A phenylalanine sits at the start of a β-strand in this aspartate kinase, just after a loop carrying an aspartate and an isoleucine. The starting design, an 87-residue minibinder, pairs its own first strand with that strand and rests its helices on the surface nearby. All structures and binding effects here come from computation, and none has been measured.

Target sequence: MKLNILDSTFSIVKIPPTATIPSWATTCDIFSITRTDEELSIVYPTDCLPINEEFEEVESDWKYIKVEGVLDFGLTGILASLANPLAENKISIFAICTFNMDYLLVKSHSIEKARFVLENEGHSFI

Starting binder: GPSSKVSLSINIIPYNKGGRSVYVLRVEARKGRKRYSETKVYPADEVEFDPKELLLDALRDFLEEYGPEDPELAEALREIIEEIESQ

Co-folded model of the target and the binder:
Amino acid sequence: MKLNILDSTFSIVKIPPTATIPSWATTCDIFSITRTDEELSIVYPTDCLPINEEFEEVESDWKYIKVEGVLDFGLTGILASLANPLAENKISIFAICTFNMDYLLVKSHSIEKARFVLENEGHSFI
Amino acid sequence: GPSSKVSLSINIIPYNKGGRSVYVLRVEARKGRKRYSETKVYPADEVEFDPKELLLDALRDFLEEYGPEDPELAEALREIIEEIESQ
Repeated sequence: MKLNILDSTFSIVKIPPTATIPSWATTCDIFSITRTDEELSIVYPTDCLPINEEFEEVESDWKYIKVEGVLDFGLTGILASLANPLAENKISIFAICTFNMDYLLVKSHSIEKARFVLENEGHSFI
Repeated sequence: GPSSKVSLSINIIPYNKGGRSVYVLRVEARKGRKRYSETKVYPADEVEFDPKELLLDALRDFLEEYGPEDPELAEALREIIEEIESQ
């Protein structure tokens, strides 16, 4: 697959499920908002987060590996073909939209290892 | 308050489709074993980019399509729409 590591770094913010969606969480061109009975989880570009706000539950320094040139979100197994070799090499991942798995998040400190692993599986990076 | 039995996921991702930039919005919902999903594609050159308005458009369409089938889903969708509208 042709892959692209986006320049932006992402954060995963977790707040109580009863909280309202923060006004900042709908202002950027890439994000994921998931509400369950356990939490309200927001995946967001770190540089789009409000500067003056402290977050009680946040995990930062994620890099997004995007599959380029594919708009068919029903292609099962594409992101699994990325995730499986990463998992076998003990690289922590966060996957969004598990039904379609359109993109993977990998910790910034693991991004070079992730690139190497995926290139060895036959993928290329733009 | 939010419906405790419904999970909702809302995503926006920019893509290129045949050399044309688009915004892809996906709304997914789960209730027990039932799953609902809808994807809307907005050409970047045909809409003014306003993530709040695109999200509301996608959520309202989702509510219209699946809300009559599942009252708890409809309640969760109306609640999240109201949250976003009030901003």

Each mutant is compared with the working design, meaning the best one so far. Edits always refer to binder residues.

## Mutant 1: positions 9, 30 and 83

S9→A + R30→N + E83→L is predicted to weaken binding sharply. The edits remove the hydroxyl that bonds to target T34, an arginine grazing target F99, and the carboxylate that forms a salt bridge with target R35. No reliable complex emerges, and the blame can't be divided.

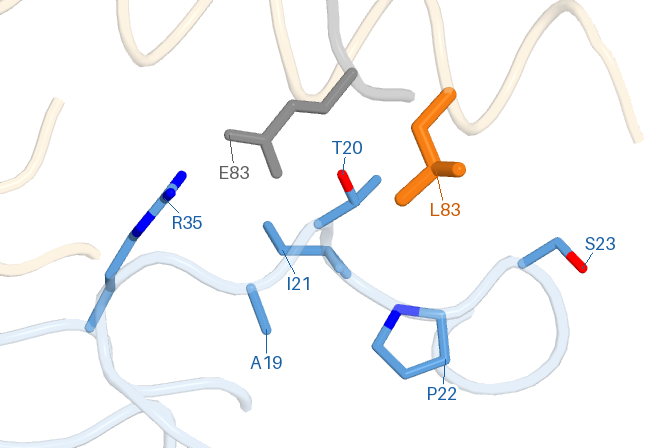
E83→L near target T20, I21 and R35, with the old side chain gray, the new one orange and target residues blue. These views use one predicted model apiece and draw its polar contacts as dashes; the text goes by what most predictions agree on, which may be fewer bonds.

## Mutant 2: position 8

L8→S alone is predicted to bind much more weakly, with no dependable docking. L8, in the first strand, bonds to target R35 through its backbone, which serine could also do. Perhaps the leucine side chain holds the strand in place.

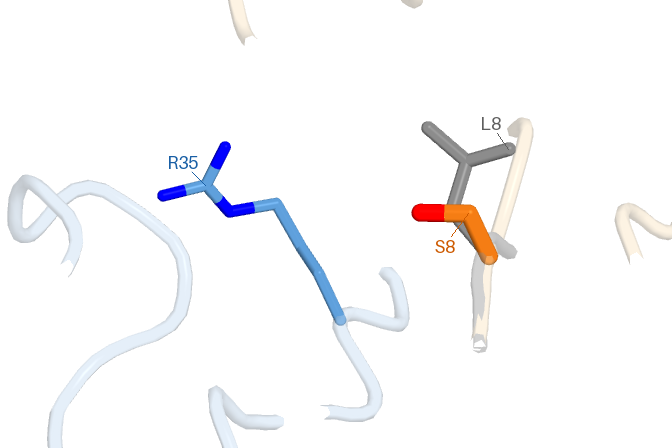
L8→S beside target R35, laid onto the earlier design's pose.

## Mutant 3: positions 9, 10 and 11

With S9→Y + I10→Y + N11→Y, predicted binding weakens greatly. The original residues hydrogen-bond to target T34, I33 and S32, respectively. The mutant finds no trustworthy pose, plausibly because a row of large rings crowds the paired strands.

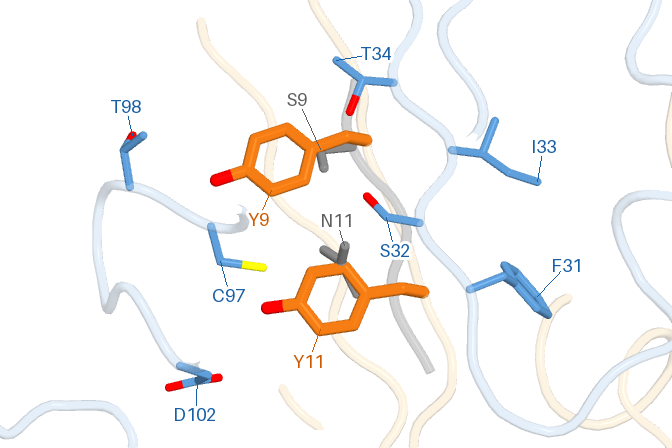
N11→Y and S9→Y near target S32, I33 and T34, laid onto the earlier design's pose.

## Mutant 4: positions 14, 55 and 87

P14→L + L55→R + Q87→E is also predicted to bind far more weakly. P14 lies against target D29 and I30, L55 covers target F31, and Q87 bonds to the backbone of target I21. Putting a charge at the greasy F31 contact could be costly, but without a credible complex any edit could be responsible.

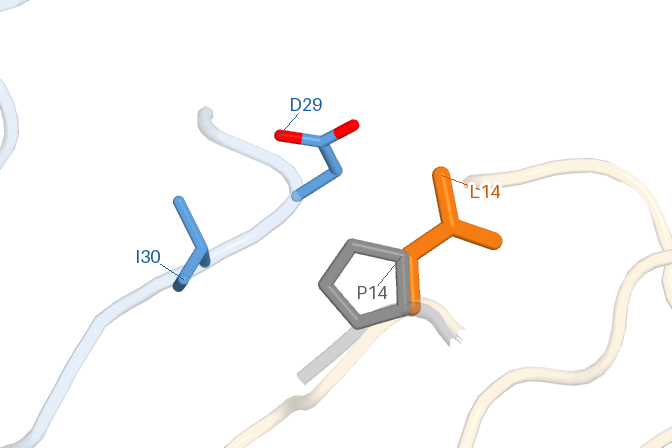
P14→L beside target D29 and I30, laid onto the earlier design's pose.

## Mutant 5: position 9

S9→Q leaves predicted binding about the same. Glutamine keeps the hydrogen bond to target T34, though not serine's packing there, so a longer polar side chain seems to fit. The working design keeps serine.

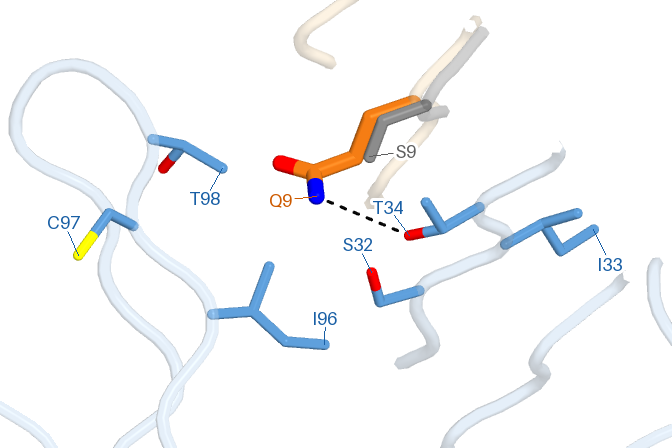
S9→Q with target S32, I33 and T34.

## Mutant 6: position 14

P14→A is predicted to weaken binding severely. Proline nestles against target D29 and I30, and its backbone bonds to target K66. Alanine only brushes that loop, neighboring I12 loses its packing there, and binder R26 loses its salt bridge to target D102. The ring probably supplies both a snug fit and a fixed backbone shape.

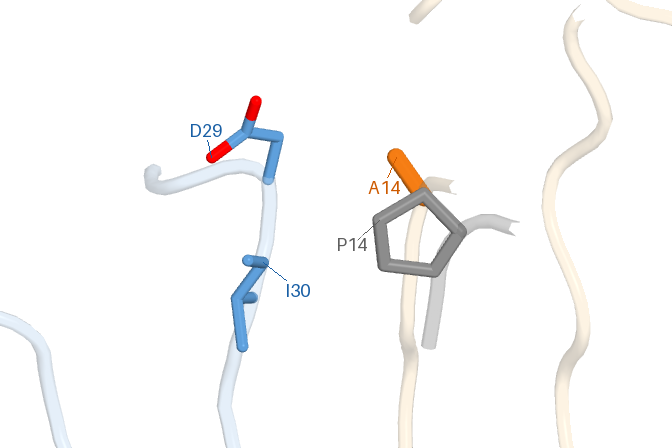
P14→A with target D29 and I30.

## Mutant 7: positions 8, 28 and 55

A large loss of binding is predicted for L8→D + E28→M + L55→H, which has no convincing docked structure. Binder E28 only skims target C97, F99 and N100. The other edits make leucines polar, at the strand pairing and over target F31. Mutant 2 suggests that losing L8 could be enough.

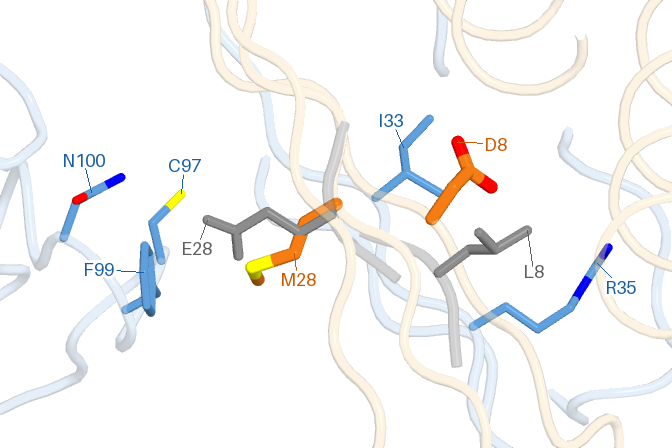
L8→D and E28→M near target I33, R35 and F99, laid onto the earlier design's pose.

## Mutant 8: position 83

The single edit E83→K is predicted to weaken binding drastically. From the second helix, glutamate touches target T20, bonds to the backbone of target I21 and pairs with target R35. Lysine would set one positive charge against another, which may be why no reliable pose remains.

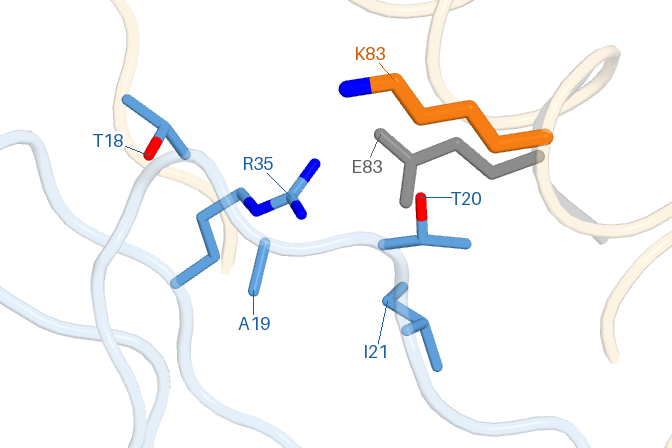
E83→K with target T20, I21 and R35.

## Mutant 9: position 2

Predicted binding hardly moves with P2→L. Neither residue makes lasting target contact from this N-terminal loop. Binder I12 slips off target D29 at no apparent cost, and the edit isn't kept.

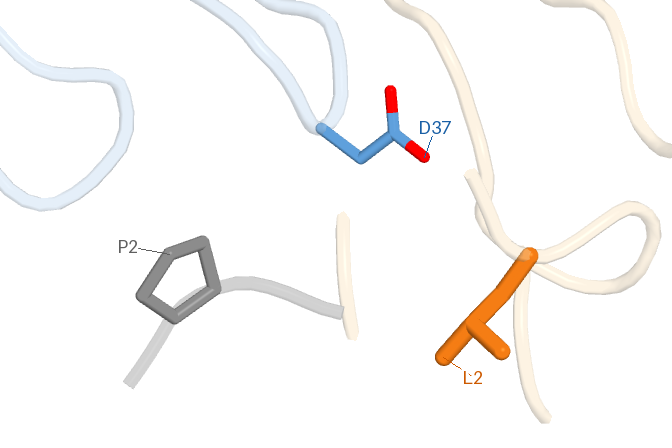
P2→L and target D37, with the old binder laid onto the new pose.

## Mutant 10: positions 4, 10 and 83

S4→R + I10→T + E83→Y is predicted to bind much more weakly, and its placement is unreliable. S4 has no stable contact to lose, while threonine makes the strand opposite target I33 less hydrophobic. Tyrosine gives up the salt bridge to target R35, a likely contributor, though not isolated here.

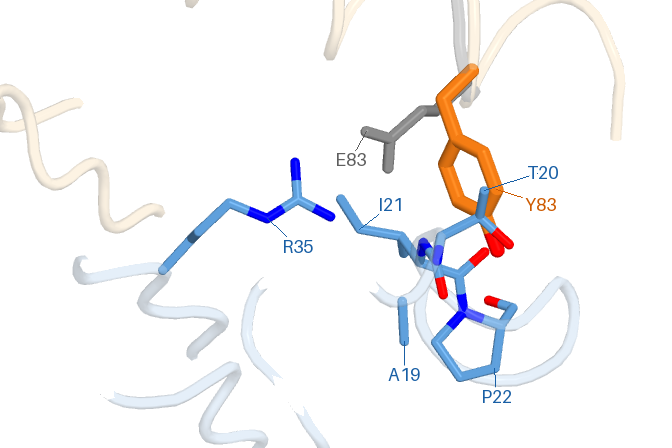
E83→Y near target T20, I21 and R35, laid onto the earlier design's pose.

## Mutant 11: position 4

S4→P makes no real difference to predicted binding and isn't carried forward. Like serine, proline has no persistent contact with the target, so stiffening this loop seems to offer little.

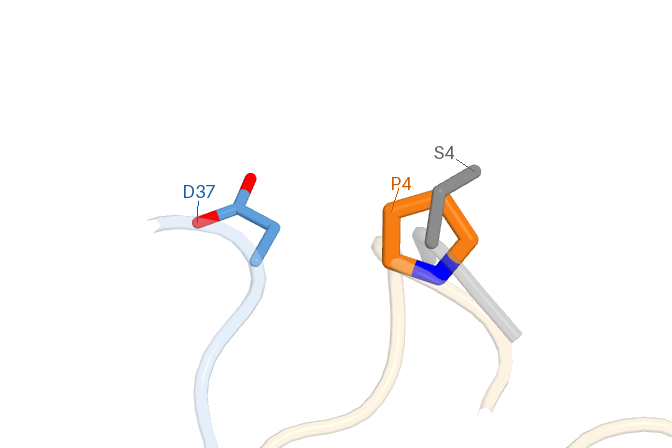
S4→P with target D37.

## Mutant 12: positions 2, 12 and 49

P2→N + I12→M + F49→M is predicted to bind about as tightly as the working design, which stays unchanged. M12 loses contact with target I30 but keeps target D29 and F31, including the backbone bond to F31. M49 takes over phenylalanine's packing on target D29, and N2 stays unengaged. These hydrophobic swaps appear to preserve what matters.

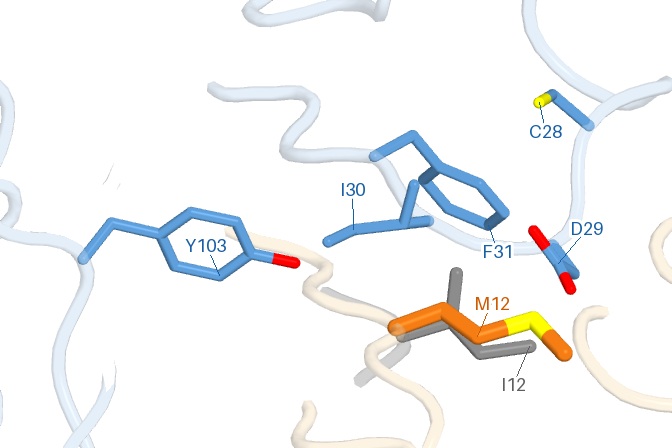
I12→M with target D29, I30 and F31.

## Mutant 13: position 9

S9→T is predicted to strengthen binding, and it enters the working design. Threonine keeps the hydrogen bond to target T34 and adds no contact of its own, so contacts don't explain the gain. Its β-branched side chain favors strand geometry more than serine or glutamine does, which may steady the pairing.

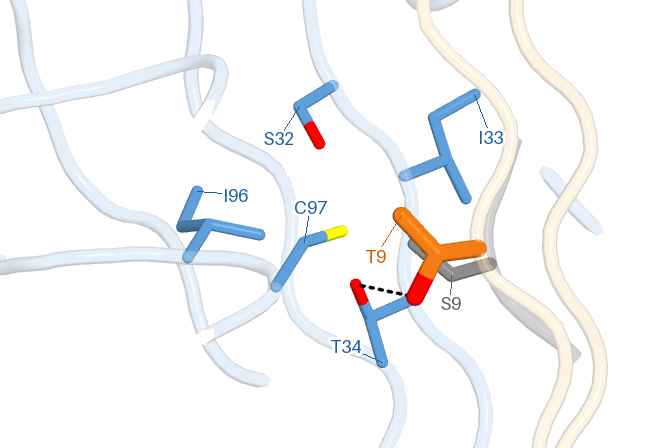
S9→T with target S32, I33 and T34.

## Mutant 14: position 13

With I13→M, predicted binding is essentially unchanged. Methionine keeps isoleucine's packing on target D102 and Y103 and also reaches target Y64 and K66. Its flexibility may offset the wider contact. Isoleucine stays.

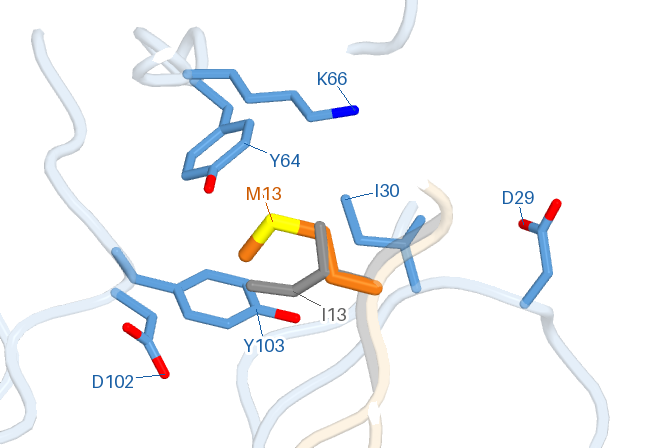
I13→M with target Y64, K66, D102 and Y103.

## Mutant 15: position 14

P14→H is predicted to weaken binding greatly. Histidine packs against target D29 and gains side-chain and backbone hydrogen bonds to it, but gives up proline's contacts with target I30 and K66. The new bonds apparently can't replace the ring's fit.

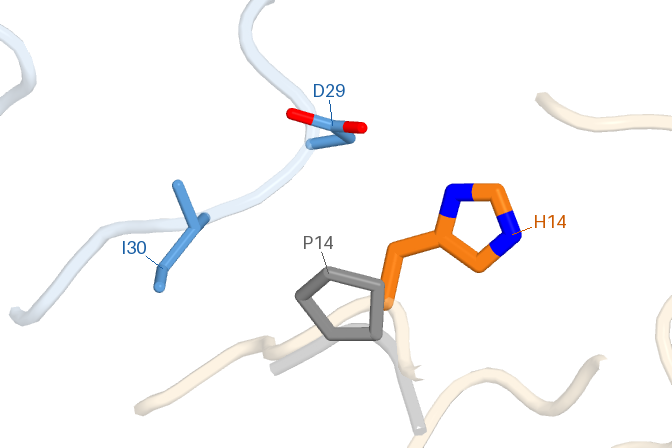
P14→H with target D29 and I30.

## Mutant 16: positions 11, 51 and 87

N11→F + P51→L + Q87→Y is predicted to bind more weakly. F11 adds packing on target S32 and M101. Y87 spreads over target I21 through S23 but lacks glutamine's hydrogen bond to target T26. L51 only grazes target T27, where proline sat firmly, and binder P14 comes off target D29. The aromatic contacts may fail to offset these losses, but no edit can be singled out.

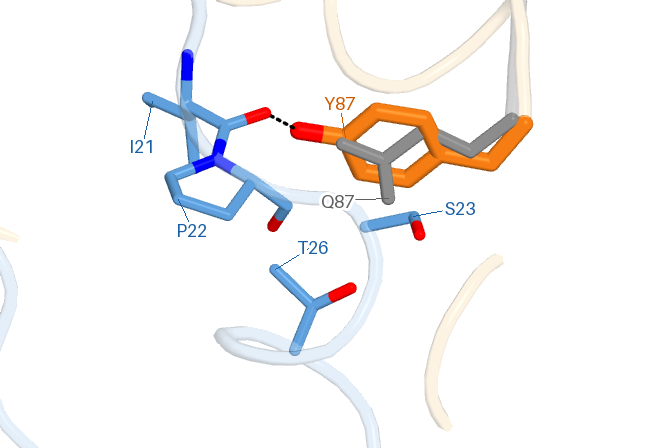
Q87→Y with target I21, P22, S23 and T26.

## Mutant 17: position 51

P51→R has little effect on predicted binding. In the first helix, arginine trades proline's packing on target T27 for a salt bridge with target D29 and contact with target F31. Binder Y23 also engages D29, while binder N11 and I12 lose their hold on target Y103. The changes seem to cancel, and proline stays.

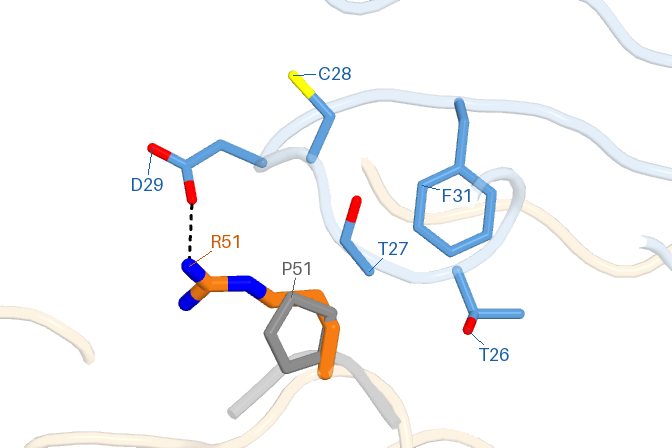
P51→R with target T27, D29 and F31.

## Mutant 18: position 14

Much weaker binding is predicted for P14→M. Methionine makes only glancing contact with target D29 and K66 and leaves target I30. Small, polar and long hydrophobic replacements have each fared badly on their own, which points to proline's shape as the requirement.

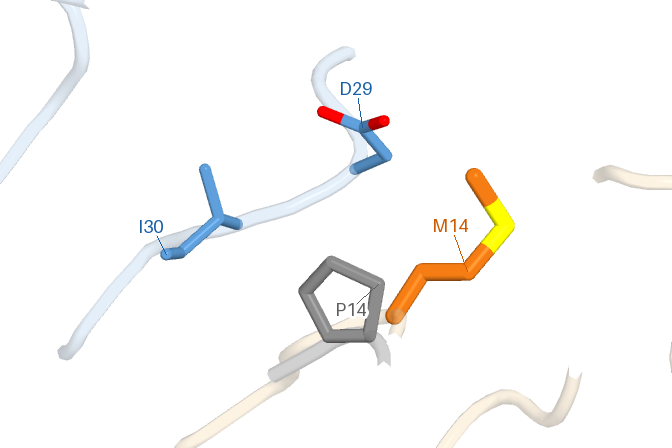
P14→M with target D29 and I30.

## Mutant 19: positions 5, 28 and 84

K5→A + E28→K + I84→L is predicted to bind more tightly, and all three edits join the working design. Where glutamate just brushed target C97, K28 lies against target N100 and forms a salt bridge with target D102. A5 gives up lysine's salt bridge to target D37, and L84 keeps the packing on target I21. Charge reversal beside an aspartate is a plausible source of the gain, but it isn't tested alone.

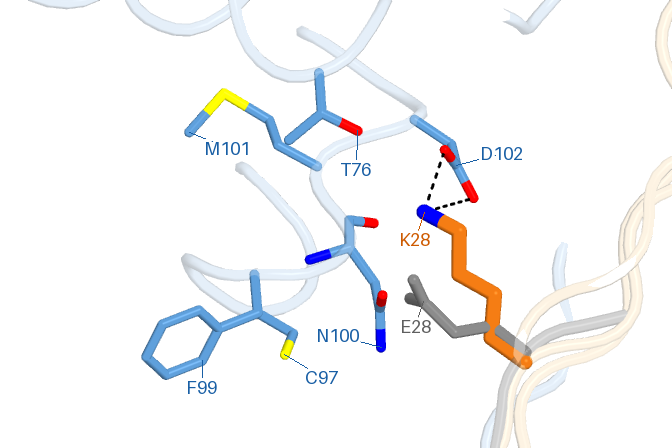
E28→K with target C97, N100 and D102.

## What this target wants

The best design overall carries K5→A + S9→T + E28→K + I84→L and is predicted to bind more tightly than the start, in a confidently modelled complex.

Final binder: GPSSAVSLTINIIPYNKGGRSVYVLRVKARKGRKRYSETKVYPADEVEFDPKELLLDALRDFLEEYGPEDPELAEALREIIEELESQ

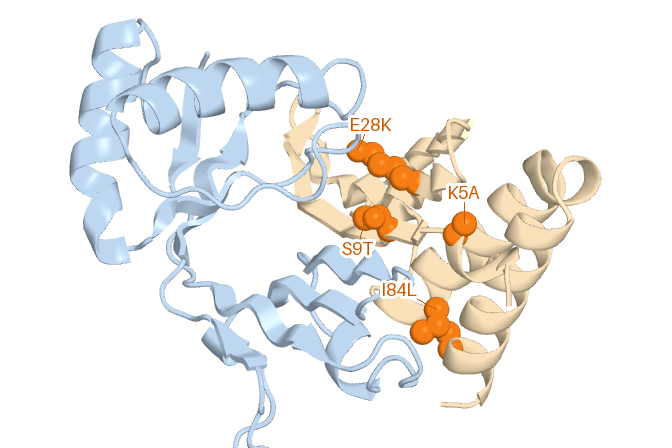
The final complex, with the target pale blue, the binder pale orange and side chains that differ from the start as orange spheres.

The predictions favor an intact first strand, with binder positions 8, 10 and 12 pairing along target R35, I33 and F31. Keep these hydrophobic, particularly L8. Position 9 does best with threonine bonding to target T34, and position 14 needs proline against target D29 and I30. Methionine is tolerated at 12, 13 and 49.

Around the strand, the favored design has hydrophobic side chains over target F31 (binder L55) and target I21 (binder I80 and L84). It also matches charges, with binder E83 facing target R35 and, on less direct evidence, binder K28 facing target D102.

The predictions argue against a polar residue at 8, a row of aromatics at 9 through 11, replacing P14 and reversing the charge at 83. Edits at 2 and 4 offer little, and extra contacts alone don't ensure tighter predicted binding.